# Reshaping a nanobody against a DUF2442 domain

A phenylalanine on a loop marks this site, alongside three more phenylalanines on helices and a border of charged side chains. The target is a DUF2442 domain-containing protein from Pseudomonadota, and the binder is a 125-residue nanobody. Every structure and effect here is computed, with outcomes resting on how a prediction rates the interface rather than on measurement.

Target sequence: MYPSVKHVVPAEDYTLSIDFDNGERGTLDMKPFLDFGVFQRLKDRAAFNRVRVVFDTVEWDTGIDLDPEFVYRKCRLLNTQQSDAPTHISESAKPA

Starting nanobody: QVQLQESGGGLVQAGGSLRLSCAASGGTSSIVLMGWFRQAPGKEREFVAASNRLDDYPYYADSVRGRFTISRDNAKNTVYLEMNSLKPEDTAVYYCAATNSLSSRYYSPSKYNFWGQGTQVTVSS

Predicted starting complex, target first:
């Protein structure tokens, strides 16, 4: 199960800043993918920048979209870090 | 321009195994997702398995999960389908297919741009 994309912002270095509906935030680096398939069209900076949220994922104006599970799987999450070493323990109540 | 060449089909007894191969040529940088569909007589073409070249993530139809394994050799632009524990219900023409995108609708034949000619797999009881 994967969270839905809520917000996306493109950057000049071909990365996407992504907020998920579960409160997580992350960065998706598109550079490794730009040599393949339809993603080659996104090397054009203007095309790359015309990205938006559609349903639970991202879509570019050219109609290029991404499997939302792939987006979450490849996103480097930023908001989940506890900056310090984990104190660890689960203070959480464990669901059954 | 992409061309897909299947091999490895044949006749096998129930419980047996086969390995299918599909080699891609011509403009292979356009391929993102590559895999297999199958069609039994009188039935619609149905999804079997696919490999995502962007991170080699495998996709499987529920009917084959645990029995079939897809793998990829990027240097040869080839995907393999190892089919184990075969059942008569697996009898079909197996088609290699490829697409230049990575859509959540990877199970739909309409999302695939390139198709092989098919290879017959027959599983006898």

Numbering runs sequentially along each chain, without an antibody scheme. Initially, binder Val32, Arg53 and Leu54 lie against that loop residue, target Phe36. Of the nanobody's three binding loops, CDR2 also reaches the target's charged helix around Arg73, while CDR3 forms backbone hydrogen bonds with target Val38 and Asp67.

Each step makes substitutions in the binder and is compared with the parent, the best design so far.

## Step 1: Val32 to Gly, Arg53 to Trp

What follows from shrinking a CDR1 residue and enlarging one in CDR2? The modelled interaction gets weaker, and the parent stays. Val32 rests on target Phe36 and Phe39, and Arg53 on Phe36, but the variant cannot be placed reliably. Glycine may leave a gap, or tryptophan may crowd the rings.

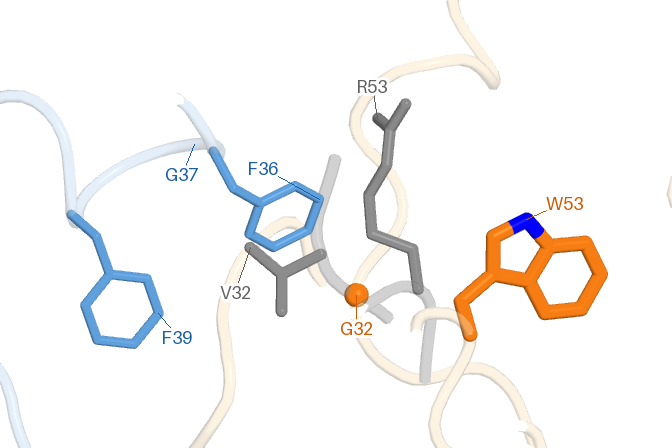
Val32 to Gly and Arg53 to Trp near target Phe36, Gly37 and Phe39, with old side chains gray, new ones orange and target residues blue. Only one of the repeated predictions is pictured each time, with dashes for its possible hydrogen bonds; only those that persist from model to model count as bonds in the text.

## Step 2: Ser104 to Arg, Tyr106 to Phe

How does CDR3 fare with an added charge and an altered ring? There is a predicted gain, and this becomes the parent. Ser104 only grazes the target, whereas arginine lies against target Phe55 and forms a salt bridge with Asp56. Its length and charge plausibly suit this aromatic, acidic edge. Phe106 also gains contact with target Asp67, and binder Tyr59 adds a hydrogen bond to Arg73, so the credit is shared.

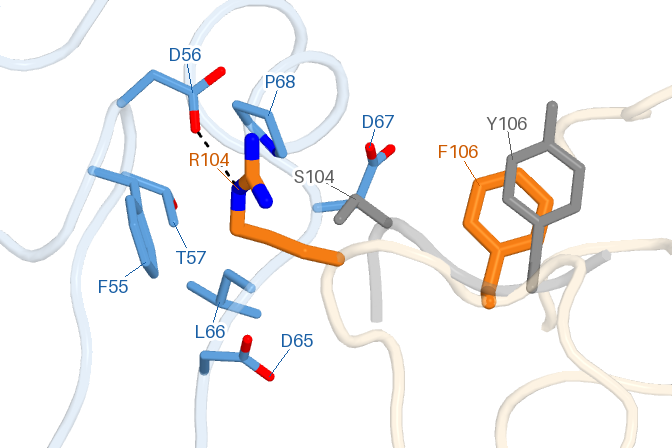
Ser104 to Arg and Tyr106 to Phe, with target Phe55, Asp56 and Asp67.

## Step 3: Asn100 to Asp, Arg105 to Tyr

What if CDR3 takes on an acid and gives up a base? The modelled interaction gets stronger, and both substitutions carry forward. Like the similarly shaped asparagine, Asp100 sits against target Gly37 and Val38, keeping the backbone bond to Val38. Tyr105 brushes target Phe55 and Asp65, where arginine had no lasting contact. The benefit may be indirect: binder Ser103 now hydrogen-bonds to Asp65, and Tyr59 settles against Asp67.

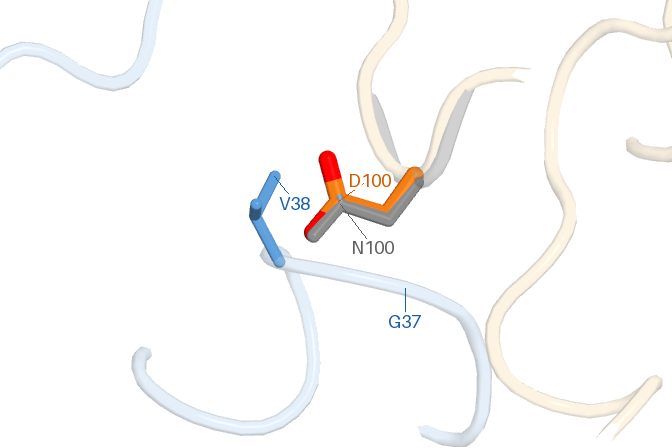
Asn100 to Asp beside target Gly37 and Val38, with the old binder laid onto the new pose.

## Step 4: Val32 to Gly, Leu54 to Asp, Arg104 to Val

What happens when all three loops change together? A large predicted loss results, with no dependable pose, so the parent is kept. Leu54 normally touches target Phe33, Phe36, Phe39 and Phe70, an oily setting that probably disfavors aspartate. The variant also removes Val32's side chain from that cluster and Arg104's charge from beside target Asp56.

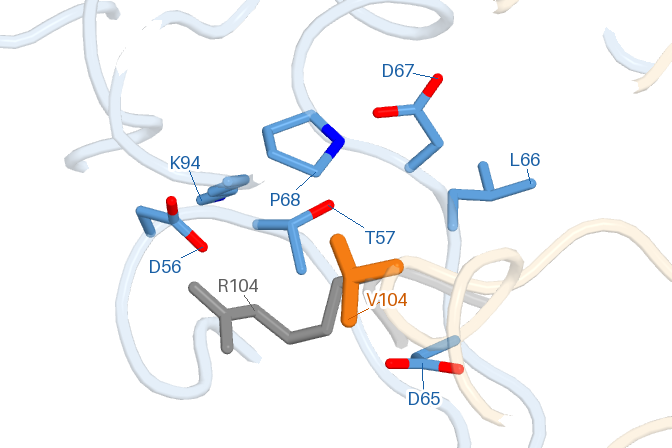
Arg104 to Val near target Asp56 and Asp65, with the variant laid onto the parent's pose.

## Step 5: Pro58 to Leu, Ser108 to Arg, Asn113 to Leu

How do one CDR2 and two CDR3 substitutions play out? They bring a predicted gain and define the new parent. None of these positions touches the target consistently, before or after. Binder Leu102 even loses packing against Phe39 and Asp67, as does Phe106 against Asp67. The contacts do not explain this result.

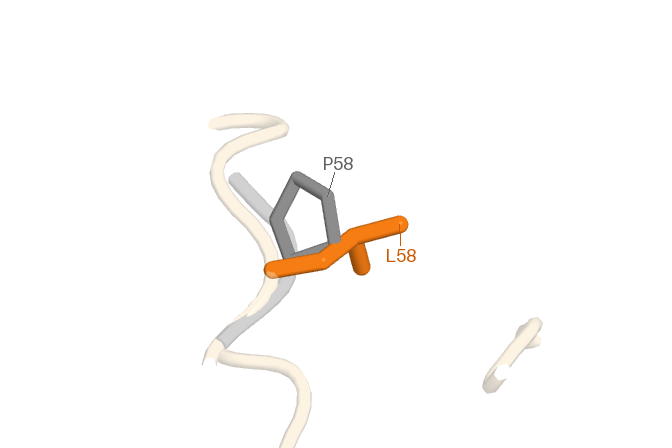
Pro58 to Leu, with no target residue close enough to be drawn.

## Step 6: Arg53 to Phe, Tyr57 to Glu

What comes of placing a ring and an acid in CDR2? The modelled interaction gets much weaker, and the parent stands. Phe53 fails to keep arginine's contact with target Phe36. Glu57 forms a salt bridge with target Arg73 but gives up tyrosine's hydrogen bond to Glu69, while binder Tyr59 loses its bond to Asp67. The new charge pair apparently cannot compensate.

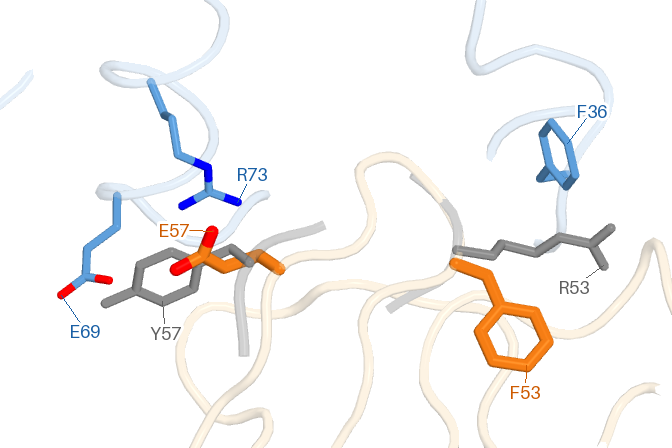
Tyr57 to Glu and Arg53 to Phe, with target Phe36, Glu69 and Arg73.

## Step 7: Arg53 to Asn, Leu102 to Arg, Tyr107 to His

How do these polar replacements in CDR2 and CDR3 fare? The predicted loss is large, and they are dropped. No reliable complex emerges. Leu102 lies against target Phe70, where a charge may fit poorly, and asparagine may be too short to replace Arg53 on Phe36. Tyr107 has no regular contact to lose.

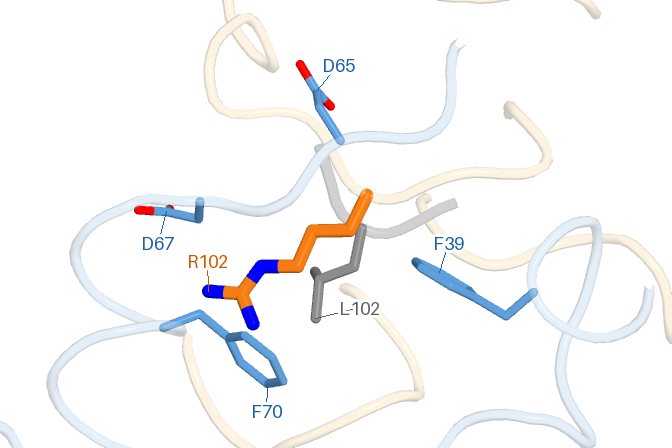
Leu102 to Arg near target Phe39, Asp65, Asp67 and Phe70.

## Step 8: Asp55 to Trp, Tyr57 to Leu, Leu102 to Phe

What does a more hydrophobic CDR2 and CDR3 do? It makes the modelled interaction far weaker and the pose uncertain, so the parent remains. Tryptophan cannot reproduce binder Asp55's salt bridge with target Arg73, nor leucine Tyr57's hydrogen bond to Glu69. Phe102 may also be too bulky beside target Phe70.

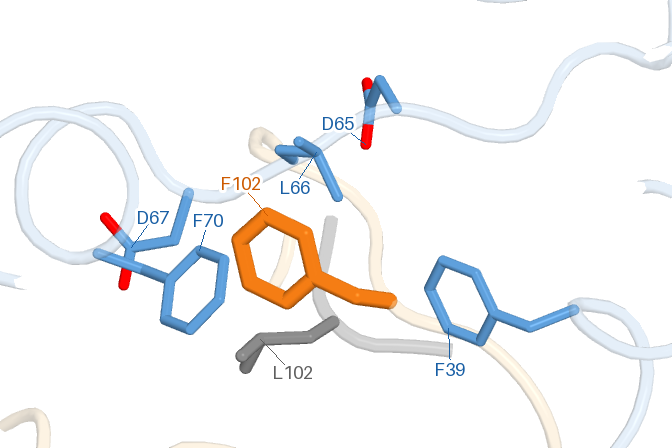
Leu102 to Phe near target Phe39, Asp67 and Phe70.

## Step 9: Tyr59 to Ala, Ser103 to Arg

What if CDR2 loses bulk while CDR3 gains it? The pair gives a predicted loss and is set aside. Arg103 replaces serine's hydrogen bond to target Asp65 with a salt bridge and reaches the backbone of Gly63. Alanine, however, abandons Tyr59's bonds to target Asp67 and Arg73. Binder Leu54 also leaves Phe36, and Arg104 loses a backbone bond to Asp65. These losses seem to outweigh the additions.

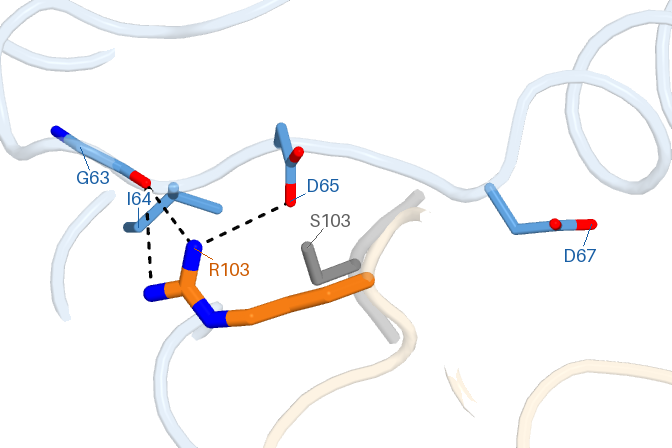
Ser103 to Arg beside target Gly63, Ile64, Asp65 and Asp67.

## Step 10: Arg53 to Lys, Asp55 to Asn, Phe106 to Tyr

How do three conservative substitutions behave? The modelled interaction weakens sharply, leaving the parent in place and the variant without a trustworthy pose. Asn55 lacks the charge that pairs with target Arg73, and lysine lacks the flat tip that may help Arg53 rest on Phe36. Phe106 only skims target Asp67, so its role is less clear.

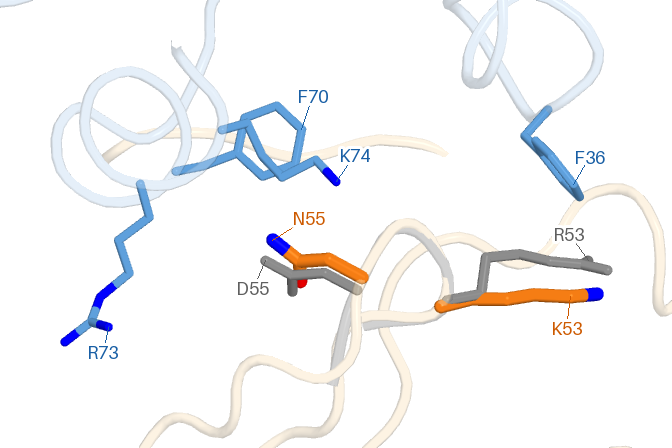
Asp55 to Asn and Arg53 to Lys, with target Phe36, Phe70, Arg73 and Lys74.

## Step 11: Leu54 to Tyr, Tyr57 to Lys

What do a new ring and a new base do in CDR2? They produce a large predicted loss, and neither is kept. Tyr54 touches the same four phenylalanines and adds a hydrogen bond to target Phe33's backbone, while Lys57 turns the bond with Glu69 into a salt bridge. Yet binder Asp55 slips off Phe70, and Tyr59 and Ser103 lose their bonds to Asp67 and Asp65. Local gains may come at the expense of overall fit.

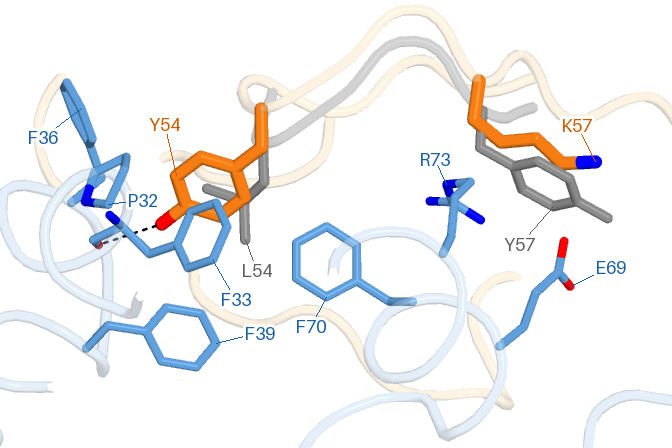
Leu54 to Tyr and Tyr57 to Lys, with target Phe33, Phe36, Phe39, Glu69, Phe70 and Arg73.

## Step 12: Val32 to Ile, Tyr59 to Leu

What is the effect of these aliphatic replacements in CDR1 and CDR2? The modelled interaction gets weaker, so the parent holds. Ile32 preserves contact with target Phe36 and Phe39 and adds Gly37. Leu59 hardly reaches target Asp67 and has no hydroxyl to bond with it or Arg73. As with alanine at this position, the missing bonds are the likelier cause.

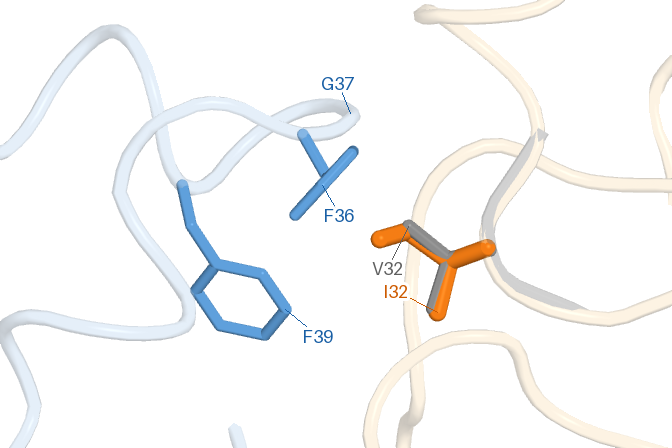
Val32 to Ile beside target Phe36, Gly37 and Phe39.

## Step 13: Ser30 to Asn, Ser103 to Thr

What happens when serines in CDR1 and CDR3 grow a little? A large predicted loss follows, and the parent is unchanged. Asn30 hydrogen-bonds to target Gln40, where serine merely brushes Gly37. Thr103 loses the bond to target Asp65, as does binder Arg104's backbone, and Tyr59 loses both its hydrogen bonds. Either substitution might shift the binder, and Arg104's new contacts with target Tyr2 and Pro68 do not rescue it.

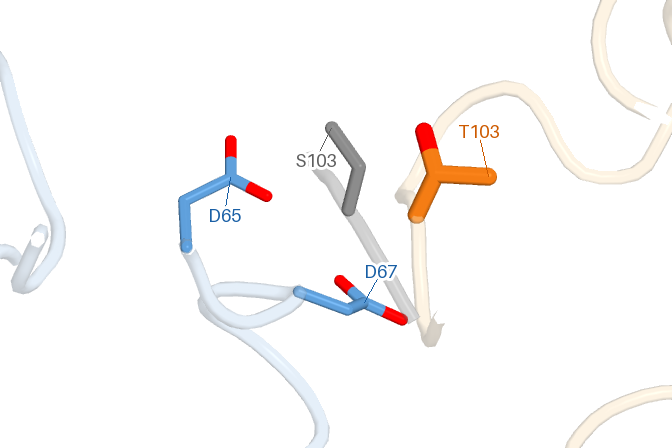
Ser103 to Thr near target Asp65 and Asp67.

## Step 14: Asp55 to Phe, Asp100 to Phe, Ser101 to Leu

How do larger, oily residues fare in CDR2 and CDR3? The modelled interaction becomes much weaker, with no settled pose, and the variant is discarded. Binder Asp55's salt bridge to target Arg73 is again impossible. Added bulk at 100 and 101 may also disturb the close backbone approach to target Val38.

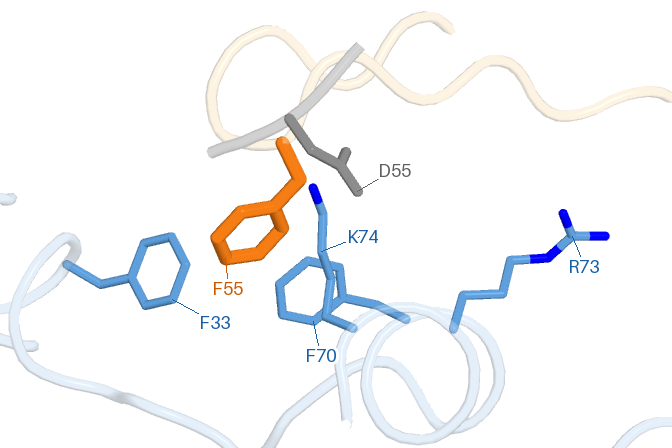
Asp55 to Phe near target Phe33, Phe70, Arg73 and Lys74.

## Step 15: Tyr57 to Asp, Leu102 to Ile

What results from an acid in CDR2 and a leucine isomer in CDR3? The outcome is a predicted loss, and the parent stays. Asp57 trades the bond to target Glu69 for salt bridges with Arg73 and Lys74. Ile102 keeps leucine's contacts and adds target Phe39. But binder Leu54 loses Phe39 and Phe70, and Asp55 loses Phe70 while pairing with Lys74, suggesting that CDR2 drifts from the aromatic cluster.

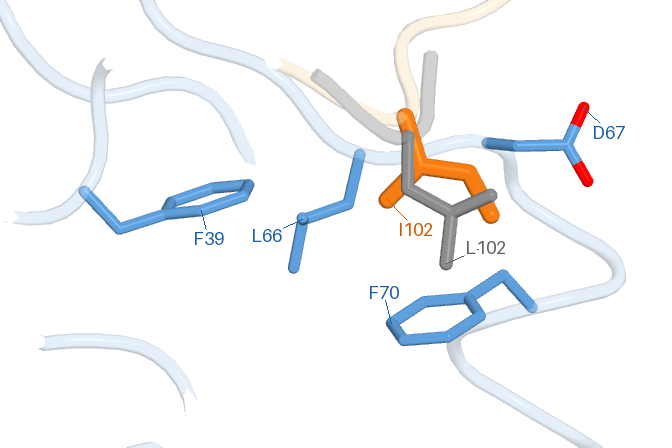
Leu102 to Ile beside target Phe39, Leu66, Asp67 and Phe70.

## Step 16: Arg53 to Asp, Leu102 to Lys, Ser103 to Pro

What follows a charge reversal in CDR2, with lysine and proline in CDR3? The predicted loss is large and the pose unresolved, so nothing carries forward. Asp53 and Lys102 would put charges near target Phe36 and Phe70. Proline removes the hydroxyl that bonds to Asp65 and may distort the backbone pairing between binder residue 102 and target Asp67.

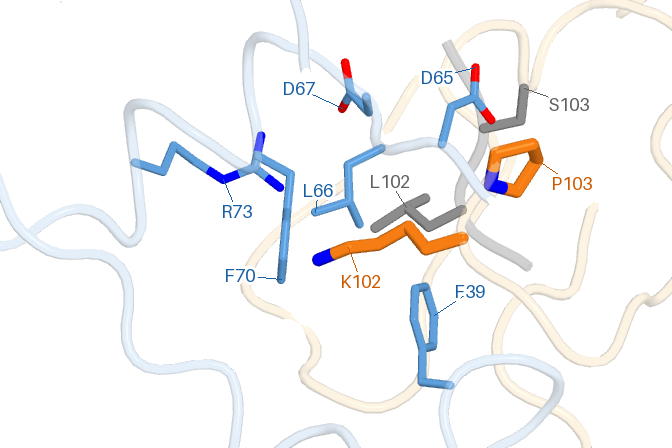
Leu102 to Lys and Ser103 to Pro near target Asp65, Asp67 and Phe70, with the variant laid onto the parent's pose.

## Step 17: Arg104 to Ser, Tyr105 to Arg, Phe106 to Tyr

What if these CDR3 positions return to their starting residues? The modelled interaction gets far weaker, and the parent is retained. Ser104 only skims target residues 65 to 68, forfeiting the packing on Phe55, the salt bridge with Asp56 and the backbone bond to Asp65. Positions 105 and 106 lose only faint contacts, which points to Arg104 without isolating it.

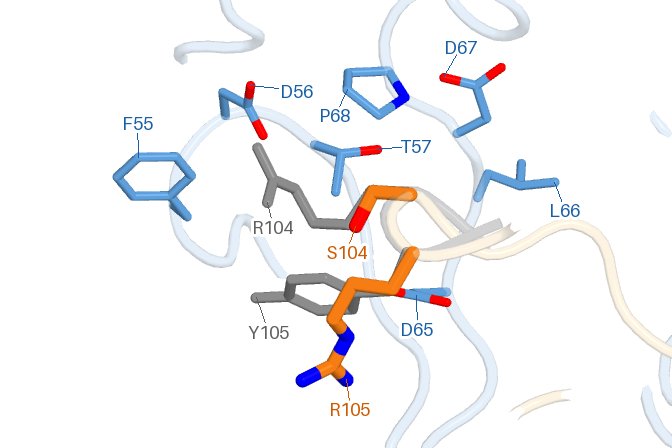
Arg104 to Ser and Tyr105 to Arg, with target Phe55, Asp56, Asp65 and Asp67.

## Step 18: Ser29 to Ile, Leu54 to Lys

How does an oily residue in CDR1 combine with a base in CDR2? Together they give a large predicted loss and no credible pose, so the parent stands. Ser29 only grazes the target loop around Phe36. The likelier problem is Lys54, which, like aspartate earlier, would place a charge among four target phenylalanines.

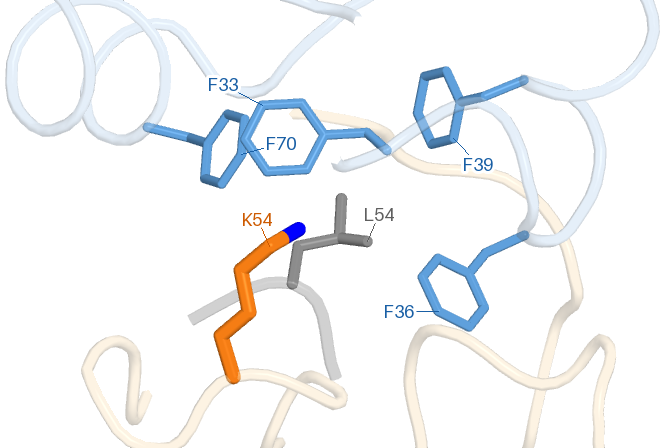
Leu54 to Lys near target Phe33, Phe36, Phe39 and Phe70, with the variant laid onto the parent's pose.

## The resulting design

The best design comes from step 5 and also carries the substitutions of steps 2 and 3. Its modelled interaction is far stronger than the starting nanobody's, and its interface is confidently predicted.

Final nanobody: QVQLQESGGGLVQAGGSLRLSCAASGGTSSIVLMGWFRQAPGKEREFVAASNRLDDYLYYADSVRGRFTISRDNAKNTVYLEMNSLKPEDTAVYYCAATDSLSRYFYRPSKYLFWGQGTQVTVSS

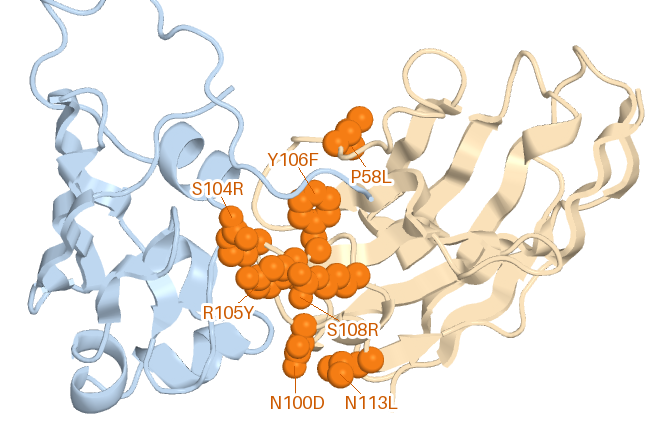
The whole final complex, with the target pale blue, the binder pale orange and side chains that differ from the start as orange spheres.

## What this target asks of a binder

Because substitutions always came in groups, preferences at single positions are inferences. Against target Phe33, Phe36, Phe39 and Phe70, the predictions favor medium-sized aliphatic side chains, namely binder Val32, Leu54 and Leu102, with Arg53 resting on Phe36.

Around that core, they favor specific polar partners: binder Asp55 for target Arg73, Tyr57 for Glu69, and Tyr59 for both Asp67 and Arg73. In CDR3, they favor a compact Asp100 by target Val38, Ser103 bonded to Asp65, and a long, positive Arg104 reaching Phe55 and Asp56. The backbone bonds from binder positions 100, 102 and 104 remain in the favored design.

The predictions disfavor charges or large rings at 54 and 102, removing the acid at 55, and exchanging the CDR2 tyrosines, even when a new salt bridge appears.